# Shaping a minibinder against polyketide cyclase

Target, polyketide cyclase: MASYTIEINETFDVPRSRVFALFADHKRFGQLLGAPVKRIKDSDQADPNGIGSVRKIGIGPIGLEETILSFEPDSLIEYTISSLSPIKNHFGRIRFDDTPDGLTQIRYTIRFDDIVPFTGKVVSTTLEQGIRRGIKRVPELA

Starting binder: MSFFEMSDSERERRRKIRLYLELLKDFVKTFGFGYGDDDDDDDEAEEAEEQLEIIERLLRAFP

Modelled complex:
Amino acid sequence: MASYTIEINETFDVPRSRVFALFADHKRFGQLLGAPVKRIKDSDQADPNGIGSVRKIGIGPIGLEETILSFEPDSLIEYTISSLSPIKNHFGRIRFDDTPDGLTQIRYTIRFDDIVPFTGKVVSTTLEQGIRRGIKRVPELA
Amino acid sequence: MSFFEMSDSERERRRKIRLYLELLKDFVKTFGFGYGDDDDDDDEAEEAEEQLEIIERLLRAFP
């Protein structure tokens, strides 16, 4: 069993609240990733994308479900895979900060362990490529 | 008598591995190609197709 960590740091000339809204809204997050996403459970918080909400990602018969664990407006989103999945111990964190230059910085980290040897590298490569592809569109989509 | 006797726990382990490989295949299809008509990253699509081929070979090893 091996552990994998993805870390992506990027800056945007887009107000922090608008970058946050793009990542926080589950449907818009799907647009960013280029994958279909549907919220299948609303949060009990005022924002239905908040803590405890669940999103289903993908077109497979089971789908990948993710549960939001932390939701701090304009600052932090944390989430985990909460359905059957090819990996375990998955945890995702997106931090949003202002830079001294007045830009928005994100720090996006994902960690997980593989279940079948070799397969974690496939997941890690696929996720990082997909997220980096989506991040290029943040100025457009925000 | 066949020399290939598998225990129930070993049969269950093989079923789980096949399930995880199918989940991995769906994962690559979901995240490896992107949704929509994006032609900028043909190299990424080729890598995703290669990864799918590897997964298909692994699936054939766990019938």

All structures and binding effects here are computed predictions, not measurements.

## Helix 1 and the target's hydrophobic surface

Is predicted binding preserved, improved or reduced following the binder mutations L19M, F31M and D38E? L19 rests on target L84, and D38 grazes target R133. F31 touches target I57 and L64 and makes a backbone hydrogen bond to R133.

Roughly preserved, so the starting binder remains the template, the best design so far on which each step builds. M19 still meets target L84, while M31 shifts to target L33 and keeps the backbone bond. Methionine probably substitutes adequately because it is also hydrophobic.

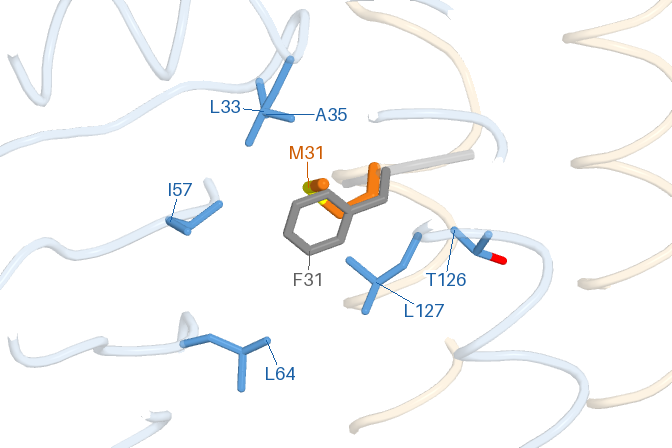
F31M near target L33, I57 and L64, with the old side chain gray, the new one orange and target residues blue. In every panel, a dashed line is a polar contact in that particular model; the text follows the consensus of the predictions, so the two can differ.

How do L24F and E44K alter the interaction? Binder L24 sits against target P86, T119 and V122. Binder E44 touches target Q129 and forms a salt bridge with R133.

The predicted interaction is diminished, and the template stays. No reliable pose emerges, so there are no new contacts to read. Lysine may repel target R133, phenylalanine may crowd leucine's site, or both.

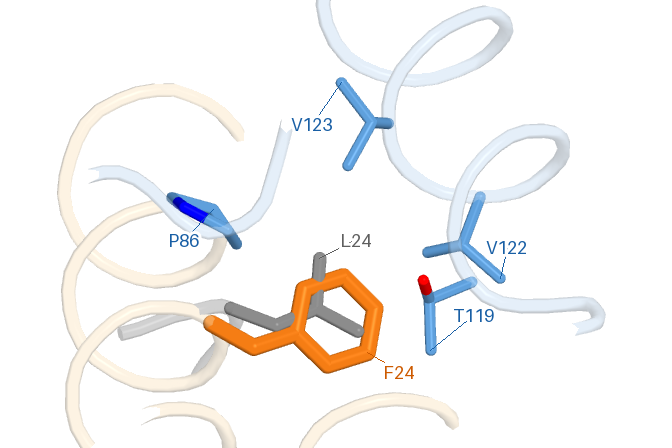
L24F among target P86, T119, V122 and V123.

What's the verdict on L23Q, F27N and F31A? Binder L23 covers target L84, S85 and P86. Binder F27 meets target L64, P86, V123, T126 and L127, while F31 lies on target I57 and L64.

Strongly unfavourable, with much weaker predicted binding, and the mutations are dropped. The binder cannot be placed with confidence. Making three large hydrophobic side chains polar or small probably removes much of the surface that helix 1 buries.

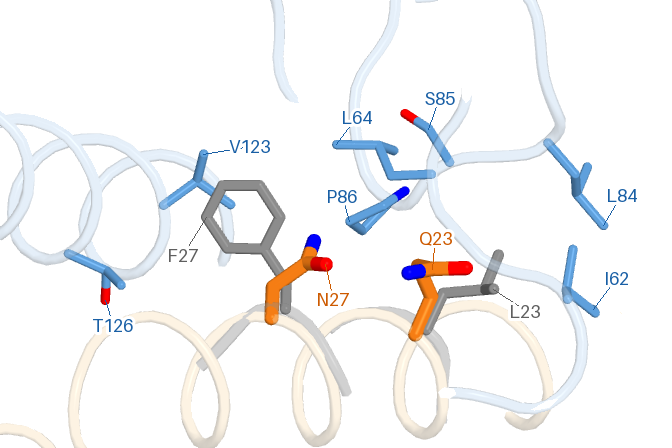
L23Q and F27N laid onto the template's pose, near target L64, L84, P86 and V123.

## The two helices along the target

Is the pair A48Q and Q51N affinity-enhancing, affinity-reducing or affinity-neutral? On binder helix 2, A48 has no stable contact, while Q51 touches target V122 and hydrogen-bonds to T126.

Affinity-enhancing in the prediction, and both mutations enter the template. N51 stays on target V122 but bonds to T125 instead, and Q48 has no steady partner. The shorter amide may fit the target helix better, though neither mutation is tested alone.

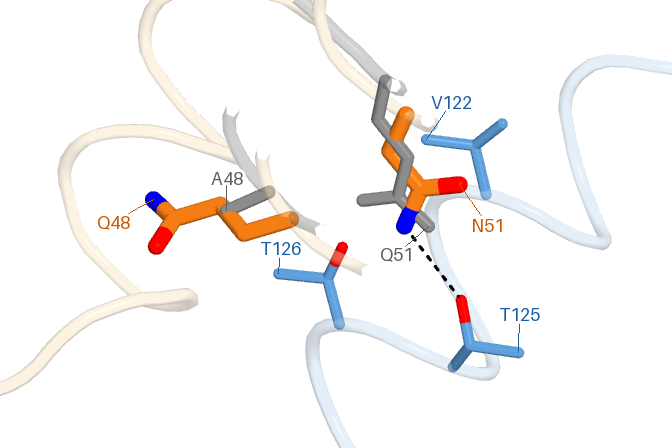
Q51N and A48Q beside target V122, T125 and T126.

Do L19F, F27R and F31D preserve, improve or reduce binding? Binder L19 touches target L84, F27 occupies the patch around target L64 and L127, and F31 now reaches target L33, I57 and L64.

Predicted binding is greatly reduced, and the template is unchanged. With no dependable pose, the likeliest explanation is the cost of stripping water from two charged side chains to press them against a hydrophobic surface.

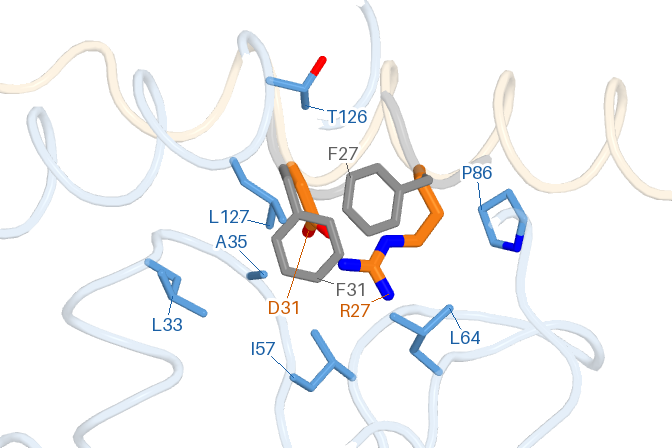
F27R and F31D laid onto the template's pose, near target L33, I57, L64 and L127.

What do F31I, G36L and E47T do to the interaction? Binder F31 lies against target L33, I57 and L64, G36 has no regular partner, and E47 hydrogen-bonds to target Q129.

The modelled interaction is enhanced, and all three carry forward. I31 trades the old contacts for target T126, T47 both bonds to and rests on target Q129, and L36 stays free. Binder I55 also gains target V122. Closer packing along the target helix may explain the shared gain.

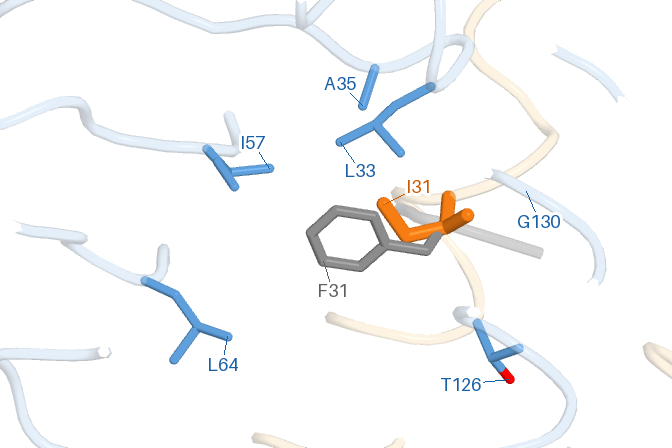
F31I with target L33, I57, L64 and T126.

What's the verdict on K16E and I17T? Binder K16 makes no lasting contact, and I17 leans on target V116.

Favourable: predicted binding improves, and the template takes both. T17 keeps target V116 and binder L21 joins it there, while binder L19 and V28 lose their hold on target L84 and T126, respectively. These contacts do not clearly explain the gain.

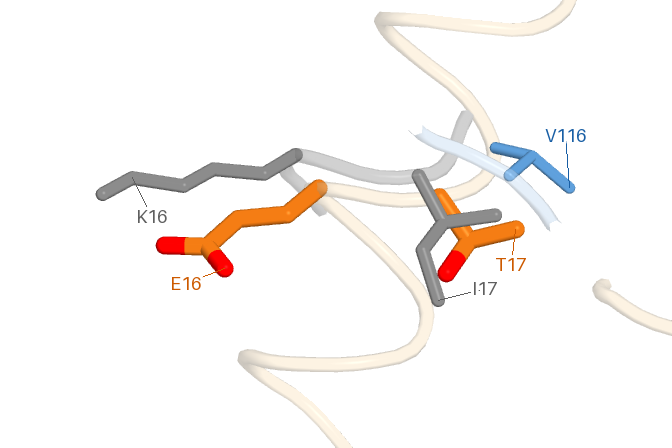
I17T and K16E with target V116.

## The connecting loop and its flanking helices

How would you categorise Y35G, D38P and D39E for affinity? Binder Y35 hydrogen-bonds to the backbone of target Q31 and L32 and touches target L32, L33, G34, R133 and R137. Neither aspartate has a steady contact.

Affinity-enhancing, as computed, so all three join the template. G35 only brushes the target, and a backbone bond between binder G34 and target G34 disappears. However, binder L36 now meets target R133, and binder Q48 touches and hydrogen-bonds to target T126. Glycine and proline may reshape the loop so that other residues seat better.

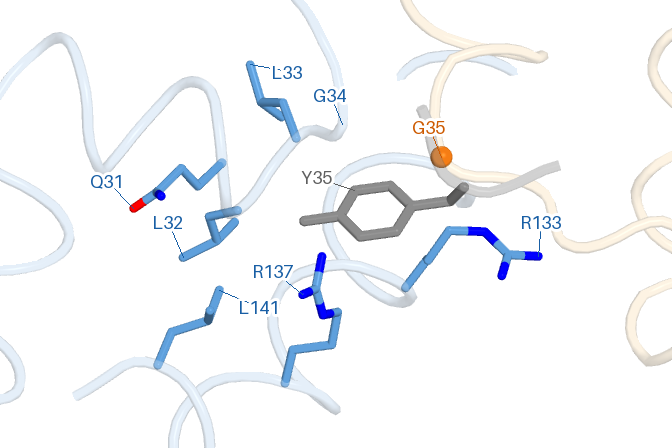
Y35G near target Q31, L32, L33, G34, R133 and R137.

Is binding preserved, improved or reduced following T47Q and N51Y? Binder T47 rests on target Q129, while N51 touches target V122 and hydrogen-bonds to T125 and T126.

Reduced, by prediction, and neither is kept. Q47 loses target Q129. Y51 touches target V122 and T125 and keeps the T125 bond, but loses the one to T126. Binder T17 and I54 also lose contacts, suggesting that the larger side chains disturb a close fit.

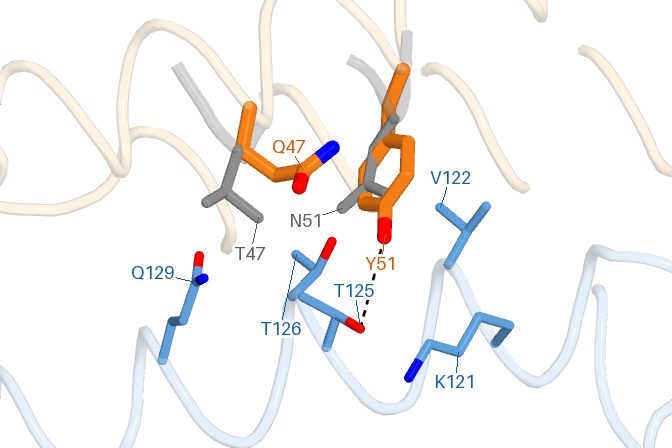
N51Y and T47Q along target V122, T125, T126 and Q129.

How do L19F and E53A change the interaction? Binder L19 now only skims target L84, and E53 has no stable contact.

The predicted interaction is diminished, so the template stands. F19 settles on target L84 and binder F27 regains target P86, but binder Q48 loses its bond and packing with target T126. That loss may outweigh the added hydrophobic contact.

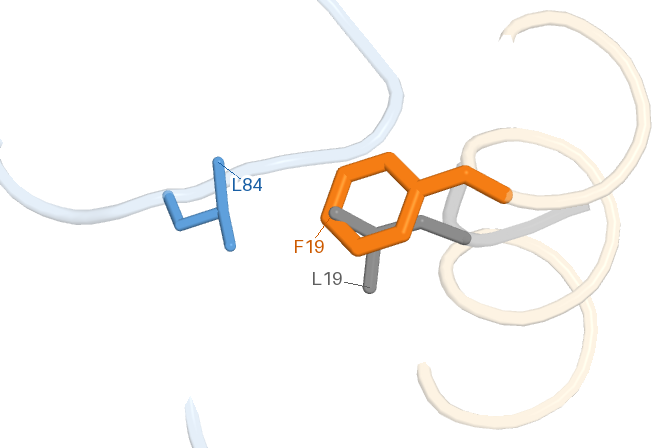
L19F beside target L84.

## The central patch and the target's arginines

What's the verdict on F27L, L36F and D41A? Binder F27 contacts target L64, V123, T126 and L127. Binder L36 lies on target R133, which D41 just grazes.

Unfavourable, with weaker predicted binding, and the set is discarded. L27 retains only target L64, and F36 moves to target R137. Binder Y20 gains target L84, S85 and P86, but binder Q48 and N51 both lose their hydrogen bonds to target T126, a plausible cause of the decline.

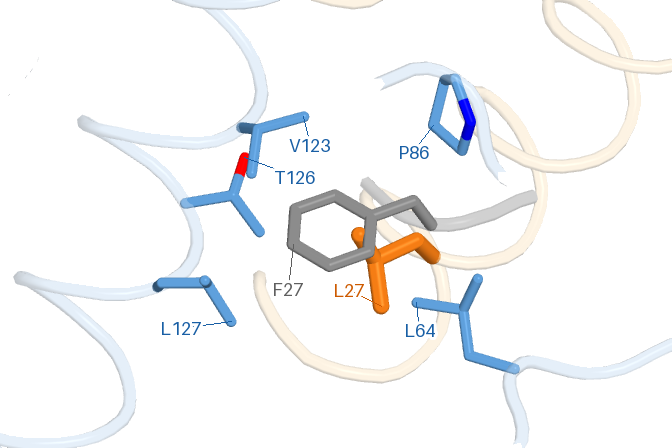
F27L with target L64, V123, T126 and L127.

Are F27V, D41L and E53A together affinity-enhancing, affinity-reducing or affinity-neutral? Binder F27 again starts on target L64, V123, T126 and L127, with D41 grazing target R133 and E53 free.

About neutral for predicted affinity, so the template is retained. V27 lightly touches target I59, P86 and T126, and the other two make no steady contact. Binder Y20 gains target S85 and P86, and binder D26 gains target I59, perhaps compensating for the missing ring.

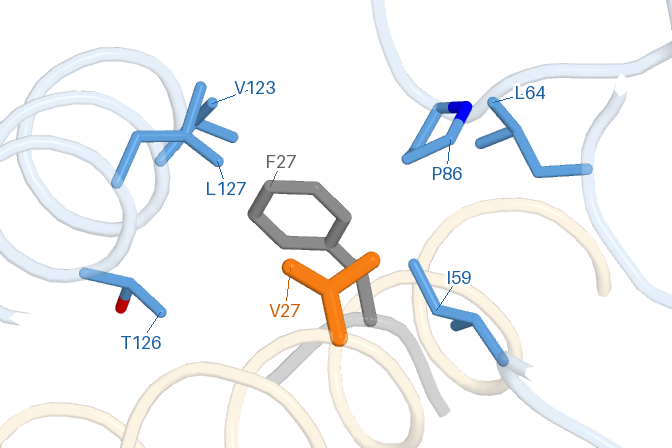
F27V among target I59, L64, P86 and T126.

Do L21A, G35R and D41E preserve, improve or reduce binding? Binder L21 sits on target V116. G35 brushes target L33, G34 and R133, and D41 also brushes that arginine.

Predicted binding is sharply reduced, and none is adopted. A21 and binder T17 both lose target V116. R35 makes a backbone hydrogen bond to target R133 but brings its positive charge close to target R137. Repulsion and lost packing probably both contribute.

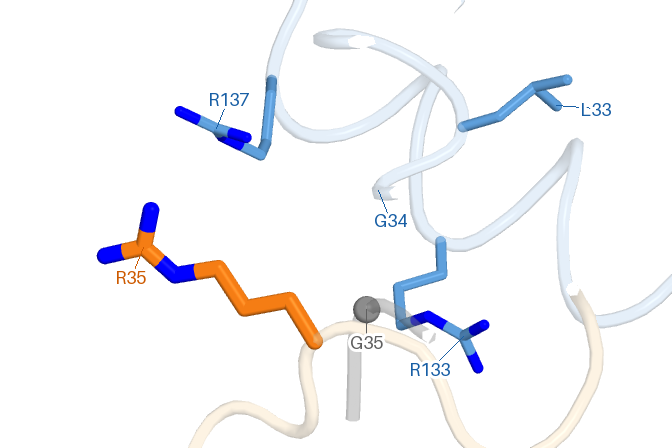
G35R near target L33, G34, R133 and R137.

## The helical faces and their edges

How do L24M, E44D and Q48Y alter the interaction? Binder L24 touches target P86, T119 and V122. E44 meets target Q129 and pairs with R133, and Q48 hydrogen-bonds to target T126.

The computed interaction is diminished, leaving the template as it is. M24 adds target V123, and D44 keeps the salt bridge while adding a bond to target Q129. Y48 has no steady contact, so losing target T126 is a likely cost, though this step does not isolate it.

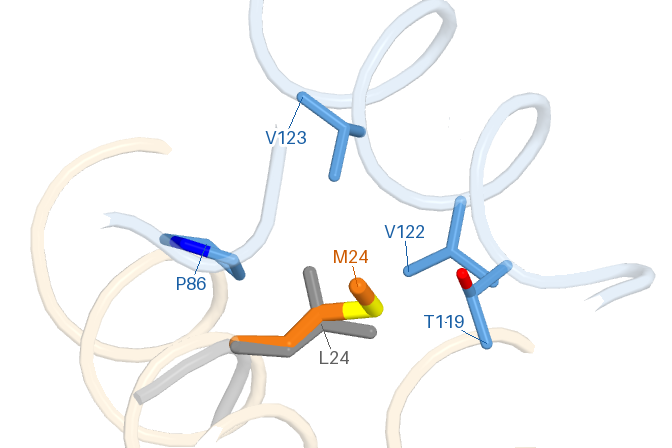
L24M among target P86, T119, V122 and V123.

What's the verdict on F27V, I55V and P63S? Binder F27 covers target L64, V123, T126 and L127, I55 skims target V122, and P63 has no regular partner.

Favourable: modelled binding improves, and all three enter the template. V27 and V55 touch the target only lightly, and S63 stays free. Binder D26 gains target I59 and G60, and binder T30 gains target I59. A smaller residue 27 may let helix 1 approach that target loop, but F27V also appears in a neutral step, so it cannot take sole credit.

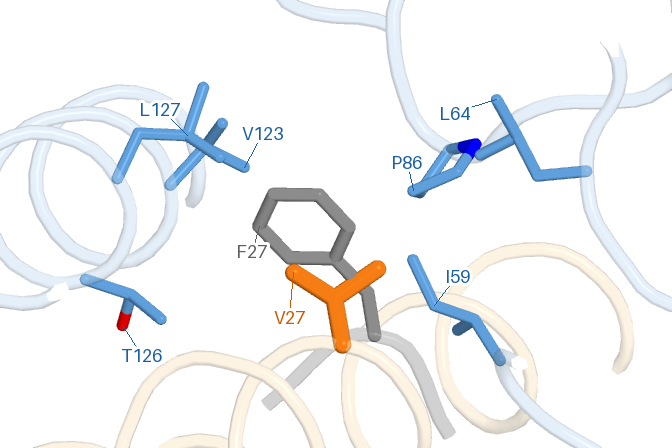
F27V with target I59, P86, T126 and L127.

How would you categorise M6L, D41L and A45Y for affinity? None of these binder residues has a steady target contact in the template.

Strongly affinity-reducing in the prediction, so the template holds. No trustworthy pose remains, and contacts cannot explain the drop. Since D41L is tolerated in an earlier combination, suspicion falls on M6L or on the bulk of Y45, next to the binder's salt-bridging E44.

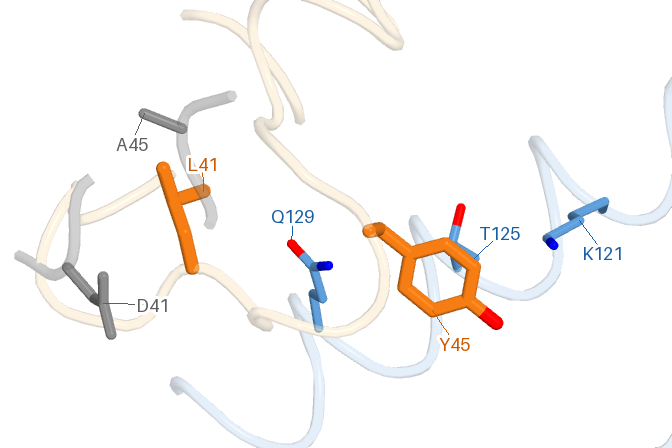
A45Y and D41L laid onto the template's pose, with target K121, T125 and Q129.

## The whole interface

The best design is predicted to bind far better than the start, with a confidently modelled interface. It carries K16E, I17T, F27V, F31I, Y35G, G36L, D38P, D39E, E47T, A48Q, Q51N, I55V and P63S.

Final binder: MSFFEMSDSERERRRETRLYLELLKDVVKTIGFGGLDPEDDDDEAETQEENLEIVERLLRAFS

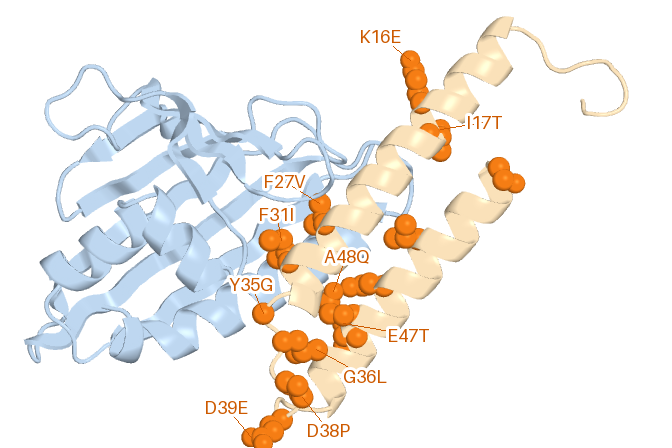
The final complex, with the target pale blue, the binder pale orange and side chains that differ from the start as orange spheres.

On binder helix 1, the predictions favour a largely hydrophobic face. L19 and L23 cover target L84 to P86, T17, Y20 and L21 gather around target V116, and L24 meets target T119, V122 and V123. Binder D26, T30 and I31 engage target I59. Binder positions 27 and 31 appear to need nonpolar side chains, though not aromatic ones.

On binder helix 2, they favour polar partners for the target helix: an acid at 44 for target R133, threonine at 47 for target Q129, and amides at 48 and 51 for target T125, T126 and Q129. In the binder loop, the favoured combination includes G35, P38 and L36, whose side chain lies against target R133.

Because the mutations come in groups, the warnings are inferences. The predictions argue against polar or charged residues at binder positions 23, 27 and 31, positive charge at 35 or 44, aromatic bulk at 19, 24, 36, 45, 48 or 51, and new packing that costs the hydrogen bonds to target T126.